# Substitutions in an antibody Fv against a GST N-terminal domain-containing protein

Target, a GST N-terminal domain-containing protein: MLELYHFESCPYCQKVRNKLEELDVSYVSHPSLQGSRNRERAKKLTAEVQFPLLVDTDRNVVMIESDDICKYLEEHYGKRKS

Starting Fv: VH: EVQLVESGGGLVQPKGSLKLSCAASGFLFSLRIMNWVRQAPGKGLEWVARIRSKPNNYVTYYADSVKDRFTISRDDSQSMLYLQMNNLKTEDTAMYYCVRSRFDYWGQGTSVTVSS VL: DIQMTQSPASLSASVGETVTITCRASGNNVDDVAWFQQKQGKSPQLLVYNTKNLADGVPSRFSGSGSGTQYSLKINSLQPEDFGSYYCQHNSKMPLTFGGGTKLEIK

Predicted complex (target, then binder):
Amino acid sequence: MLELYHFESCPYCQKVRNKLEELDVSYVSHPSLQGSRNRERAKKLTAEVQFPLLVDTDRNVVMIESDDICKYLEEHYGKRKS
Amino acid sequence: EVQLVESGGGLVQPKGSLKLSCAASGFLFSLRIMNWVRQAPGKGLEWVARIRSKPNNYVTYYADSVKDRFTISRDDSQSMLYLQMNNLKTEDTAMYYCVRSRFDYWGQGTSVTVSS
Amino acid sequence: DIQMTQSPASLSASVGETVTITCRASGNNVDDVAWFQQKQGKSPQLLVYNTKNLADGVPSRFSGSGSGTQYSLKINSLQPEDFGSYYCQHNSKMPLTFGGGTKLEIK
Repeated sequence: MLELYHFESCPYCQKVRNKLEELDVSYVSHPSLQGSRNRERAKKLTAEVQFPLLVDTDRNVVMIESDDICKYLEEHYGKRKS
Repeated sequence: EVQLVESGGGLVQPKGSLKLSCAASGFLFSLRIMNWVRQAPGKGLEWVARIRSKPNNYVTYYADSVKDRFTISRDDSQSMLYLQMNNLKTEDTAMYYCVRSRFDYWGQGTSVTVSS
Repeated sequence: DIQMTQSPASLSASVGETVTITCRASGNNVDDVAWFQQKQGKSPQLLVYNTKNLADGVPSRFSGSGSGTQYSLKINSLQPEDFGSYYCQHNSKMPLTFGGGTKLEIK
């Protein structure tokens, strides 16, 4: 299961959302505005708050960096047909 | 506080070798894409190399000008970035910067001079 | 490979003036352009990322714009600390390339 910690005004988060849409991949959205529960959960995952943050529970992966995340998504989810 | 501190620069003869280091602190180095960028004296900026994080198997990229001569590598346990430079040429003379991805933080640079 | 053609190569301006620096990409689908400032003897510093977003701590007199092959950095009401060199960069695909730079000097 893919999970994305992000917020709407984050430009790098938009790059990851665009990639997920391009690949037709479903994911759990965790809106992570300042003060939110999801922001506190993100801190526990990386000890440092950076967005976007991707979690892939099927592969036990936690990632930041939109460019890295998009590369990862293309490699592991880009062969899927809908 | 994010810090990137380069070292290992110096004077070297053509066809020589040199290994640059960058000590990173103040952020989760293991999760970040890292780069080397260089600037020849009085010239502009040139991207040299990039290395991805572990989930992307540390995949590397190089500018054509350095391909097969330079090797970027990292040690996530020590938060260190490296650039091994072999078969050096005079055109490799530059200030070399360690740069975090998205290019938001740059080190102070380490100077490399390749001269006979 | 995408090349960034930056103009002008040098520019003289007075404090209080507004200036625009441009970069033209040699290929289409360049949409992640960054702008950097480098003061003499210092490391470059990020000003603008993703074409139009200001980096943290960058004054609002700086703005980035562009699409397709044309990109610009605008500096309104120049301050003494704004003089130095400016570079554009694309981050759309490998290899990453910088523009040739613009030296902004006080008139």

Binder residues carry H: (heavy chain) or L: (light chain), and target residues have no prefix. Numbering is sequential along each chain, not by an antibody scheme.

The site centres on acidic Glu65, Asp67 and Asp68. Around them lie a loop bearing Thr46, Glu48 and Gln50, hydrophobic Val61, Met63 and Ile64, and a helical patch of Pro11, Tyr12 and Lys15. All structures and binding outcomes here are computed, and none is measured.

## Variant 1: H:R102K

H:Arg102 in CDR-H3 rests against Tyr12 and forms a salt bridge with Glu65. With lysine, the design ranks higher and becomes the current lead.

H:Lys102 keeps Tyr12 and pairs with Asp67, despite sitting near the like-charged Lys15. H:Arg52 loses its Asp67 bridge, while H:Pro55 and H:Asn56 gain Tyr72. The shorter cation may let the loops settle more favorably.

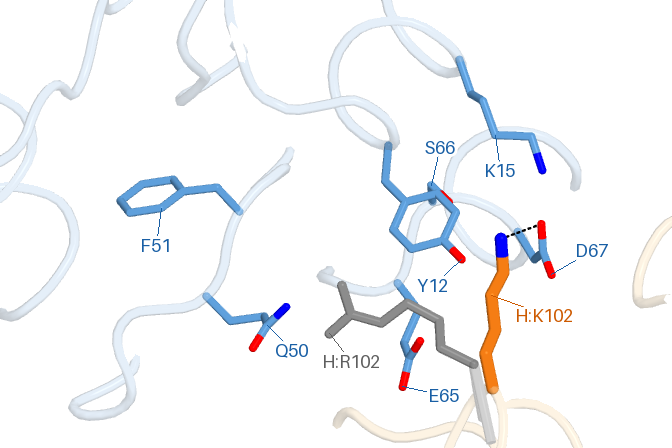
H:R102K near Tyr12, Lys15, Glu65 and Asp67, with the old side chain gray, the new one orange and target residues blue. These views use one predicted model apiece and draw its polar contacts as dashes; a bond that most other predictions lack is treated as absent in the text.

## Variant 2: H:L31Y/H:S53T

H:Leu31 in CDR-H1 contacts Thr46 and Ile64, and H:Ser53 in CDR-H2 hydrogen-bonds to Asp68 through backbone and side chain. The predicted effect of replacing both is strongly negative.

The pose shifts, and neither new residue holds a steady contact. Added bulk is a plausible cause, though either substitution could be responsible.

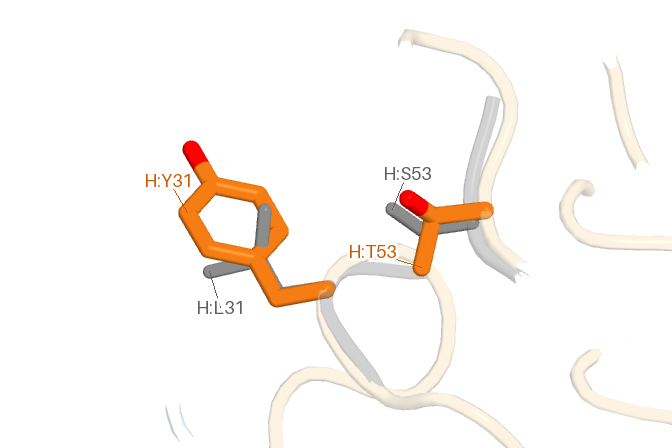
H:L31Y/H:S53T, with the previous binder laid onto the new pose.

## Variant 3: H:I33S

H:Ile33 in CDR-H1 lies against Glu65 and Asp68. The serine variant ranks far lower.

H:Ser33 hydrogen-bonds to Asp68, but H:Arg50 and H:Arg52 lose bonds to Asp67, and L:Asp32 comes near that acid. With its neighbors unchanged, the smaller residue probably leaves this spot underfilled.

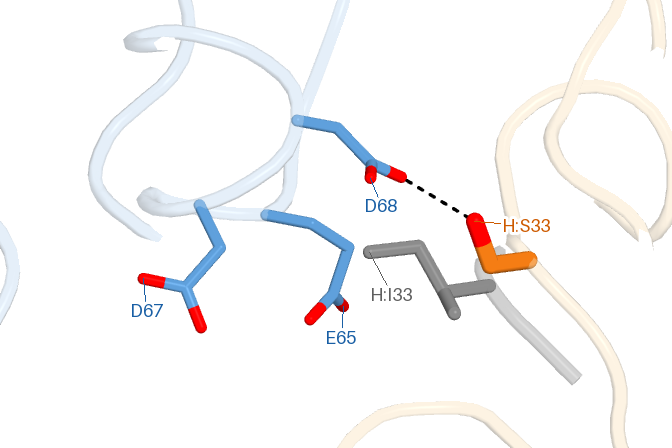
H:I33S beside Glu65, Asp67 and Asp68.

## Variant 4: H:R32T/H:N56I/L:N50I

H:Arg32 in CDR-H1 bridges Glu48 and Glu65 and hydrogen-bonds to Gln50. H:Asn56 bonds to Asp68 and the Tyr72 backbone, while L:Asn50 touches Tyr12. The combination ranks lower.

Both isoleucines find packing, H:Ile56 around Met63 and Tyr72 and L:Ile50 on Pro11 and Tyr12, but H:Thr32 only grazes Glu65. The lost polar bonds likely outweigh the added packing.

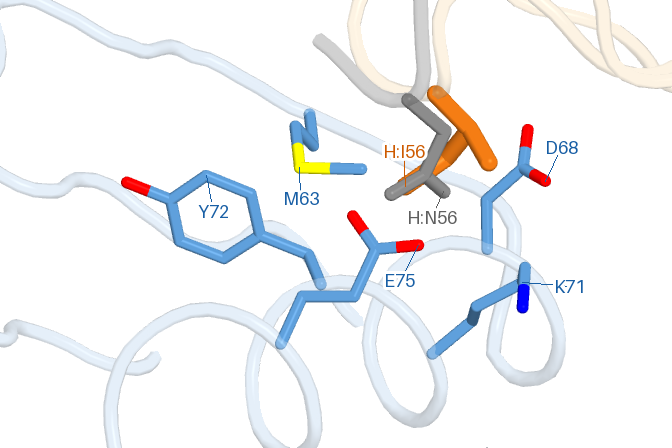
H:N56I among Met63, Asp68, Lys71 and Tyr72.

## Variant 5: H:S101K/L:N91W

H:Ser101 in CDR-H3 hydrogen-bonds to Glu65, and L:Asn91 in CDR-L3 brushes Asp67. Enlarging both has a strongly negative predicted effect. No reliable pose emerges, so crowding at the acidic centre is only a guess.

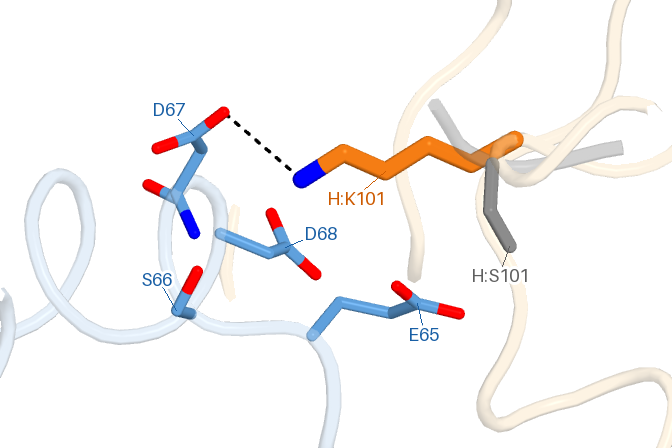
H:S101K near Glu65, Asp67 and Asp68.

## Variant 6: H:S53I

Isoleucine replaces H:Ser53, whose hydroxyl bonds to Asp68. This variant ranks far lower and cannot be placed confidently on the target. A branched side chain may not fit among the current neighbors, which include H:Ile33 on the same aspartate.

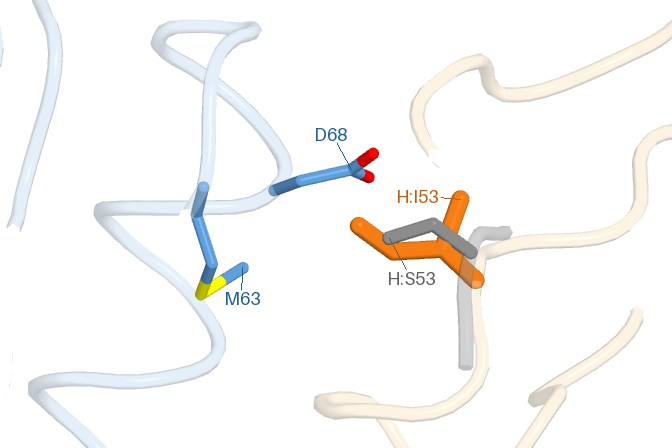
H:S53I beside Met63 and Asp68.

## Variant 7: H:I33K/H:S101D/L:Y49M

H:Ile33 contacts Glu65 and Asp68, H:Ser101 bonds to Glu65, and framework residue L:Tyr49 leans on Tyr12. The predicted effect is negative.

H:Lys33 gains a salt bridge to Asp68, but H:Asp101 puts negative charge beside Glu65 and Asp68, and L:Met49 hardly reaches Tyr12. Repulsion and lost aromatic packing may cost more than the bridge returns.

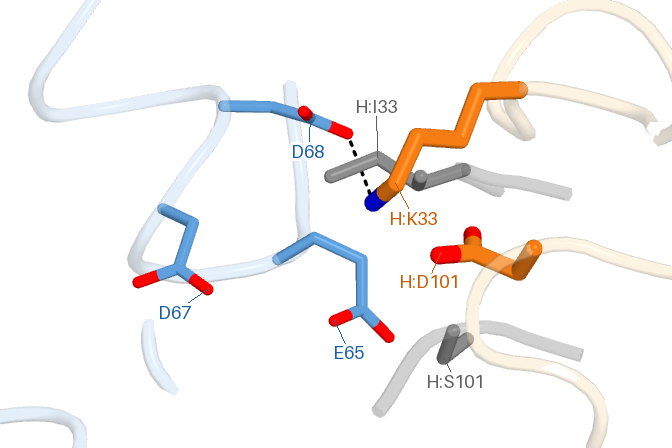
H:I33K/H:S101D facing Glu65, Asp67 and Asp68.

## Variant 8: H:R52K

H:Arg52 in CDR-H2 pairs with Asp68, bonds to the Asp67 backbone and lies along Lys71. Lysine ranks far lower, with no dependable pose. Since the charge is unchanged, arginine's reach and branched hydrogen-bonding group probably matter.

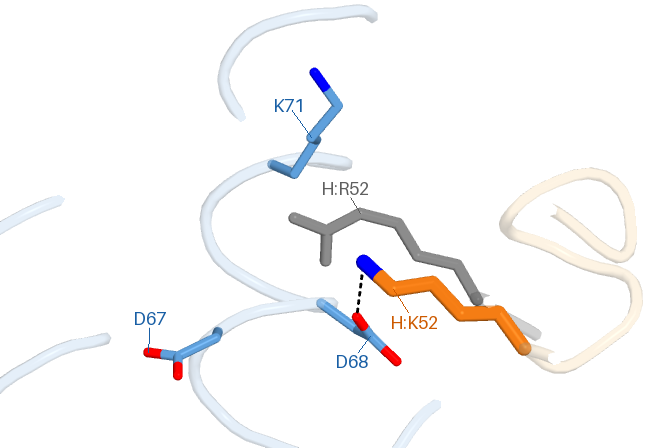
H:R52K near Asp67, Asp68 and Lys71.

## Variant 9: H:S101Y

Tyrosine replaces H:Ser101, a hydrogen-bond partner of Glu65. The design ranks lower.

The ring contacts Glu65 and Asp67, but the hydrogen bond disappears and Asp67 pairs with H:Arg52 instead of H:Lys102. A small hydroxyl side chain seems better suited to these acids.

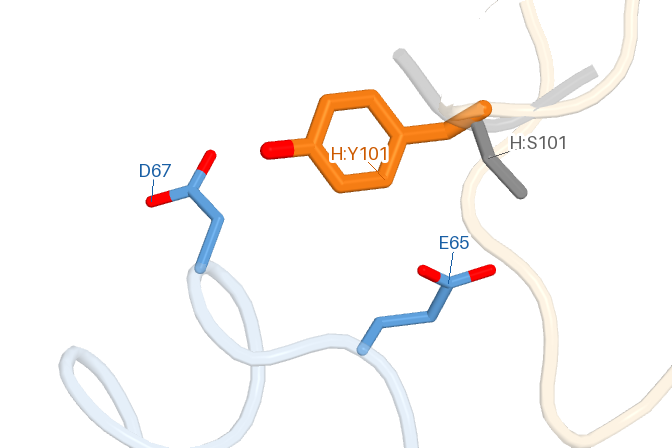
H:S101Y beside Glu65 and Asp67.

## Variant 10: H:L28I/L:N50Y/L:L96G

H:Leu28 in CDR-H1 touches Thr46 and bonds through its backbone to Glu48. L:Asn50 in CDR-L2 contacts Tyr12, while L:Leu96 in CDR-L3 has no stable target partner. The predicted effect is positive, and all three substitutions enter the current lead.

H:Ile28 keeps the backbone bond and now lies against Ala47 and Glu48. L:Tyr50 spans Pro11, Tyr12 and Lys15, and L:Gly96 stays out of contact. Broader packing may explain the gain, but no substitution is isolated.

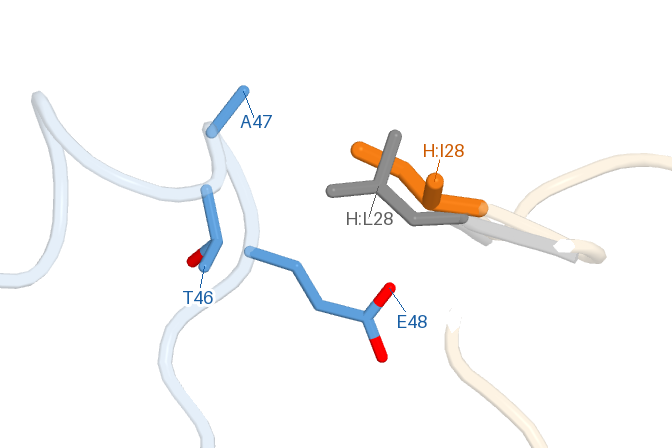
H:L28I beside Thr46, Ala47 and Glu48.

## Variant 11: H:S53V/H:S101G/L:Y50N

H:Ser53 and H:Ser101 bond to Asp68 and Glu65 respectively, and L:Tyr50 covers the Tyr12 patch. This variant ranks far lower, and its pose is uncertain. Both serine hydroxyls and the ring go at once, so their contributions cannot be separated.

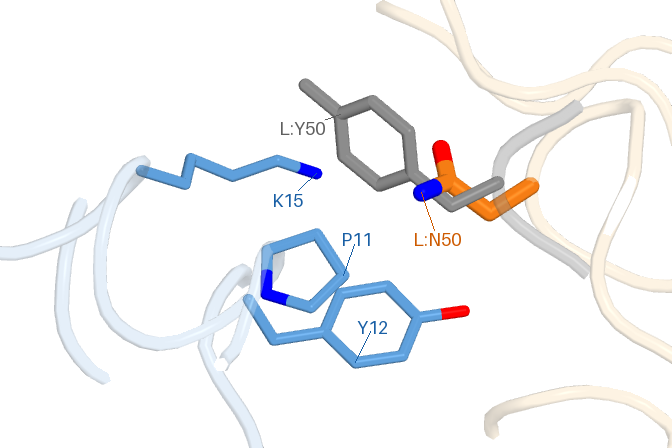
L:Y50N near Pro11, Tyr12 and Lys15.

## Variant 12: H:I33S/H:S53I

H:Ile33 now contacts Glu65, Asp67 and Asp68, while H:Ser53 still bonds to Asp68. Swapping the two residues ranks higher and gives the new current lead.

H:Ser33 supplies the hydrogen bond to Asp68, H:Ile53 supplies the packing, and H:Arg52 regains its Asp67 bridge. Each substitution alone ranks far lower in an earlier lead, which suggests coupling: Asp68 may favor one small donor beside one bulky neighbor. The substitutions from variant 10 could also contribute.

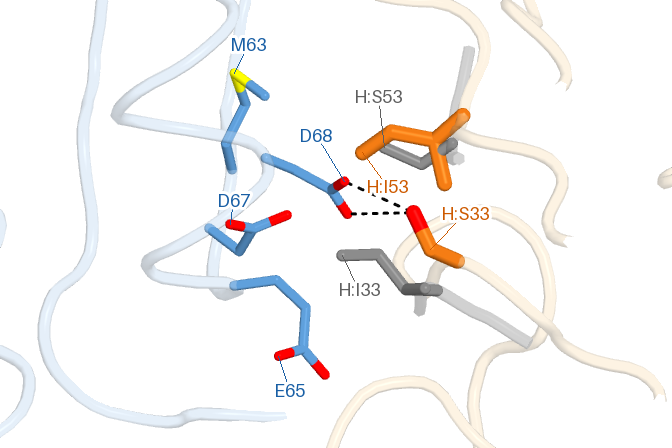
H:I33S/H:S53I around Met63, Glu65, Asp67 and Asp68.

## Variant 13: H:F27D/H:I53K/L:N53L

H:Phe27 skims Glu48, H:Ile53 rests on Asp68, and L:Asn53 just reaches Pro11. The predicted effect is strongly negative. Without a trustworthy pose, contacts cannot explain it, though an acid near Glu48 and the loss of isoleucine packing are both candidates.

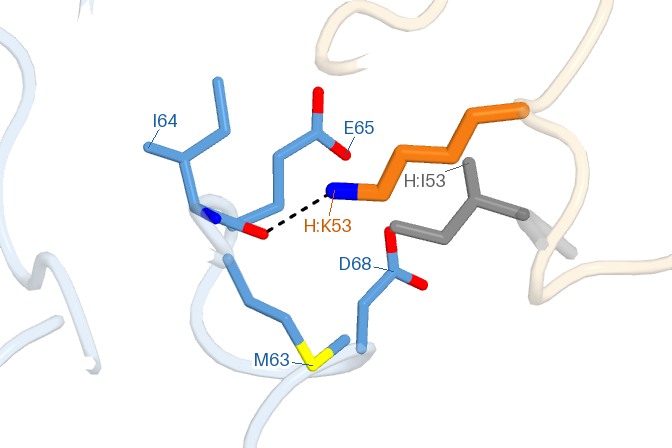
H:I53K near Met63, Ile64, Glu65 and Asp68.

## Variant 14: H:R32Y

H:Arg32 forms salt bridges with Glu48 and Glu65 and bonds to Gln50. With tyrosine, the design ranks lower.

H:Tyr32 hydrogen-bonds to Glu48 and Gln50 and contacts Ile64 and Glu65. These neutral interactions apparently do not replace a positive charge between two acids.

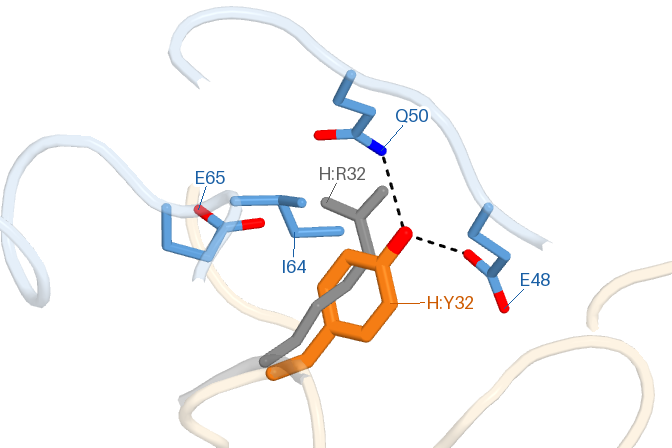
H:R32Y among Glu48, Gln50, Ile64 and Glu65.

## Variant 15: H:L31R/H:R50H/H:K102R

In the current lead, H:Leu31 touches Ile64, H:Arg50 pairs with Asp67, and H:Lys102 retains only its Tyr12 contact. The triple substitution ranks far lower.

H:Arg31 reaches Thr46 and Ile64, and H:Arg102 recovers the Glu65 bridge, but H:His50 has no lasting contact. Losing the Asp67 bridge is a plausible cost, although this variant also reverses the favorable H:R102K.

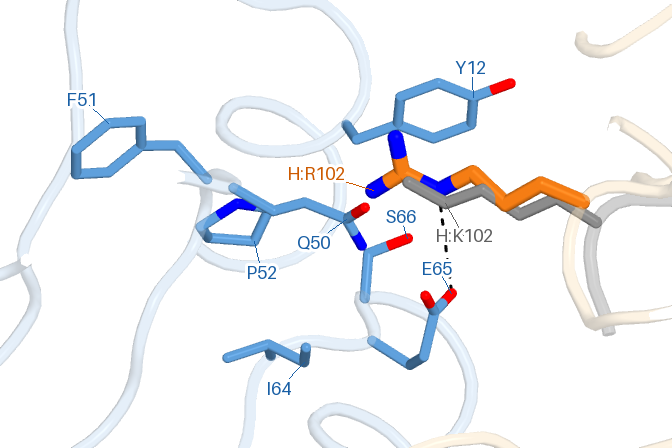
H:K102R near Tyr12, Gln50 and Glu65.

## Variant 16: H:F27Y

H:Phe27 in CDR-H1 makes only glancing contact with Glu48. Tyrosine ranks about the same and is not carried forward. Its contact is equally marginal, so the added hydroxyl probably has little to do.

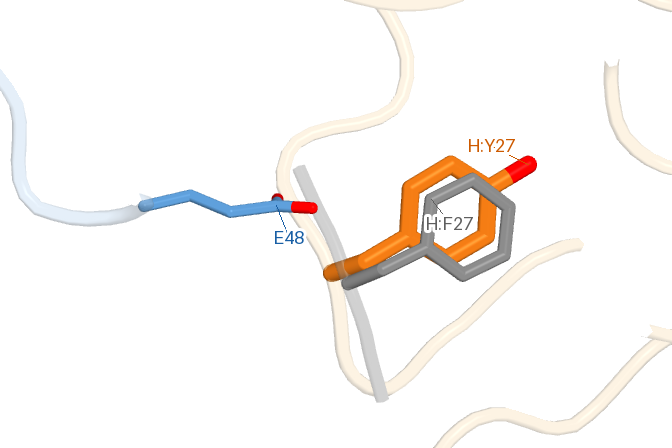
H:F27Y near Glu48.

## Variant 17: H:L31N

Asparagine replaces H:Leu31, which sits against Ile64. The predicted effect is negative. The contact persists, so no lost partner explains the drop, but a polar amide may suit this hydrophobic surface less well.

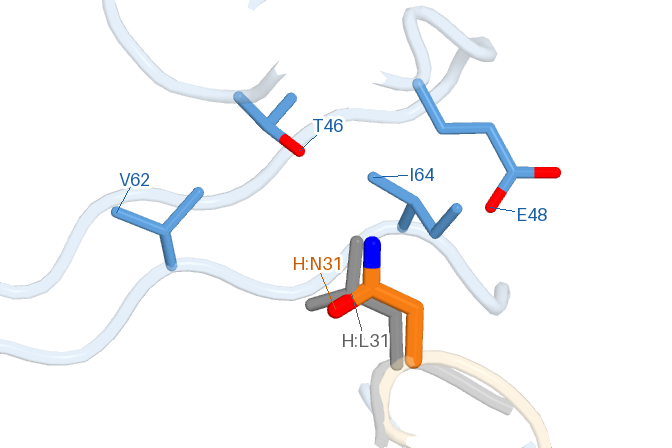
H:L31N near Thr46, Glu48, Val62 and Ile64.

## Variant 18: L:Y50L

L:Tyr50 now covers Pro11 and Tyr12. The predicted effect of leucine is neutral, and the current lead keeps tyrosine.

L:Leu50 holds both contacts, while L:Tyr49 and L:Asn53 gain packing against Pro11. Nonpolar coverage seems sufficient here, with or without a ring.

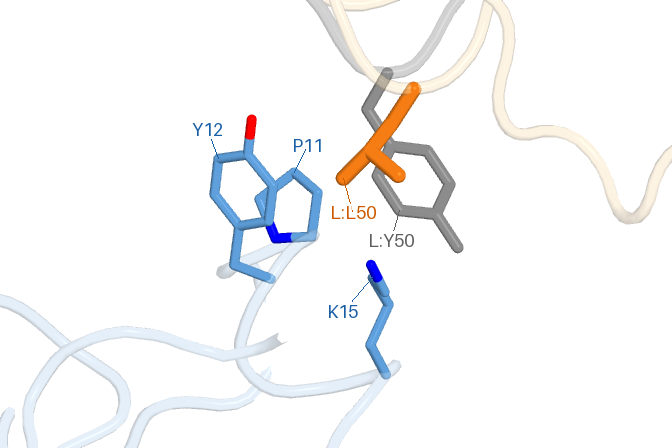
L:Y50L beside Pro11, Tyr12 and Lys15.

## Final design

Variant 12 is the overall best, carrying H:L28I/H:I33S/H:S53I/H:R102K/L:N50Y/L:L96G. It ranks far higher than the starting Fv, and its interface is confidently predicted.

Final Fv: VH: EVQLVESGGGLVQPKGSLKLSCAASGFIFSLRSMNWVRQAPGKGLEWVARIRIKPNNYVTYYADSVKDRFTISRDDSQSMLYLQMNNLKTEDTAMYYCVRSKFDYWGQGTSVTVSS VL: DIQMTQSPASLSASVGETVTITCRASGNNVDDVAWFQQKQGKSPQLLVYYTKNLADGVPSRFSGSGSGTQYSLKINSLQPEDFGSYYCQHNSKMPGTFGGGTKLEIK

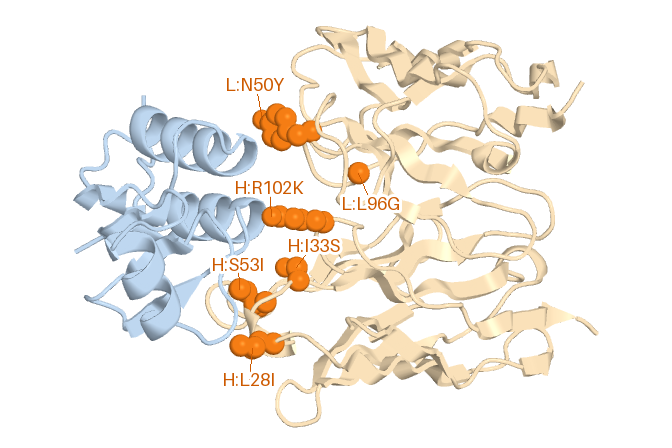
The final complex, with the target pale blue, the binder pale orange and side chains that differ from the start as orange spheres.

## What this target wants from a binder

The predictions favor long cations at the acids: H:Arg32 between Glu48 and Glu65, H:Arg52 at Asp67 and Asp68, and probably H:Arg50 at Asp67. Shape counts along with charge, since arginine is preferred at H:52 but lysine at H:102.

At the centre, they favor a small hydrogen-bond donor at H:101 for Glu65, and one serine with one isoleucine across H:33 and H:53 for Asp68. That pair is best designed together, with H:Ser33 and H:Ile53 ranking highest.

Around the edge, they favor nonpolar packing: H:Leu31 on Ile64, and tyrosine or leucine at L:50 on Pro11 and Tyr12. H:Ile28 and L:Tyr49 fit this pattern, though neither is tested alone.

The predictions argue against removing the anchoring arginines, placing bulk or negative charge at H:101, putting a polar amide at H:31, or making H:33 and H:53 both small or both branched.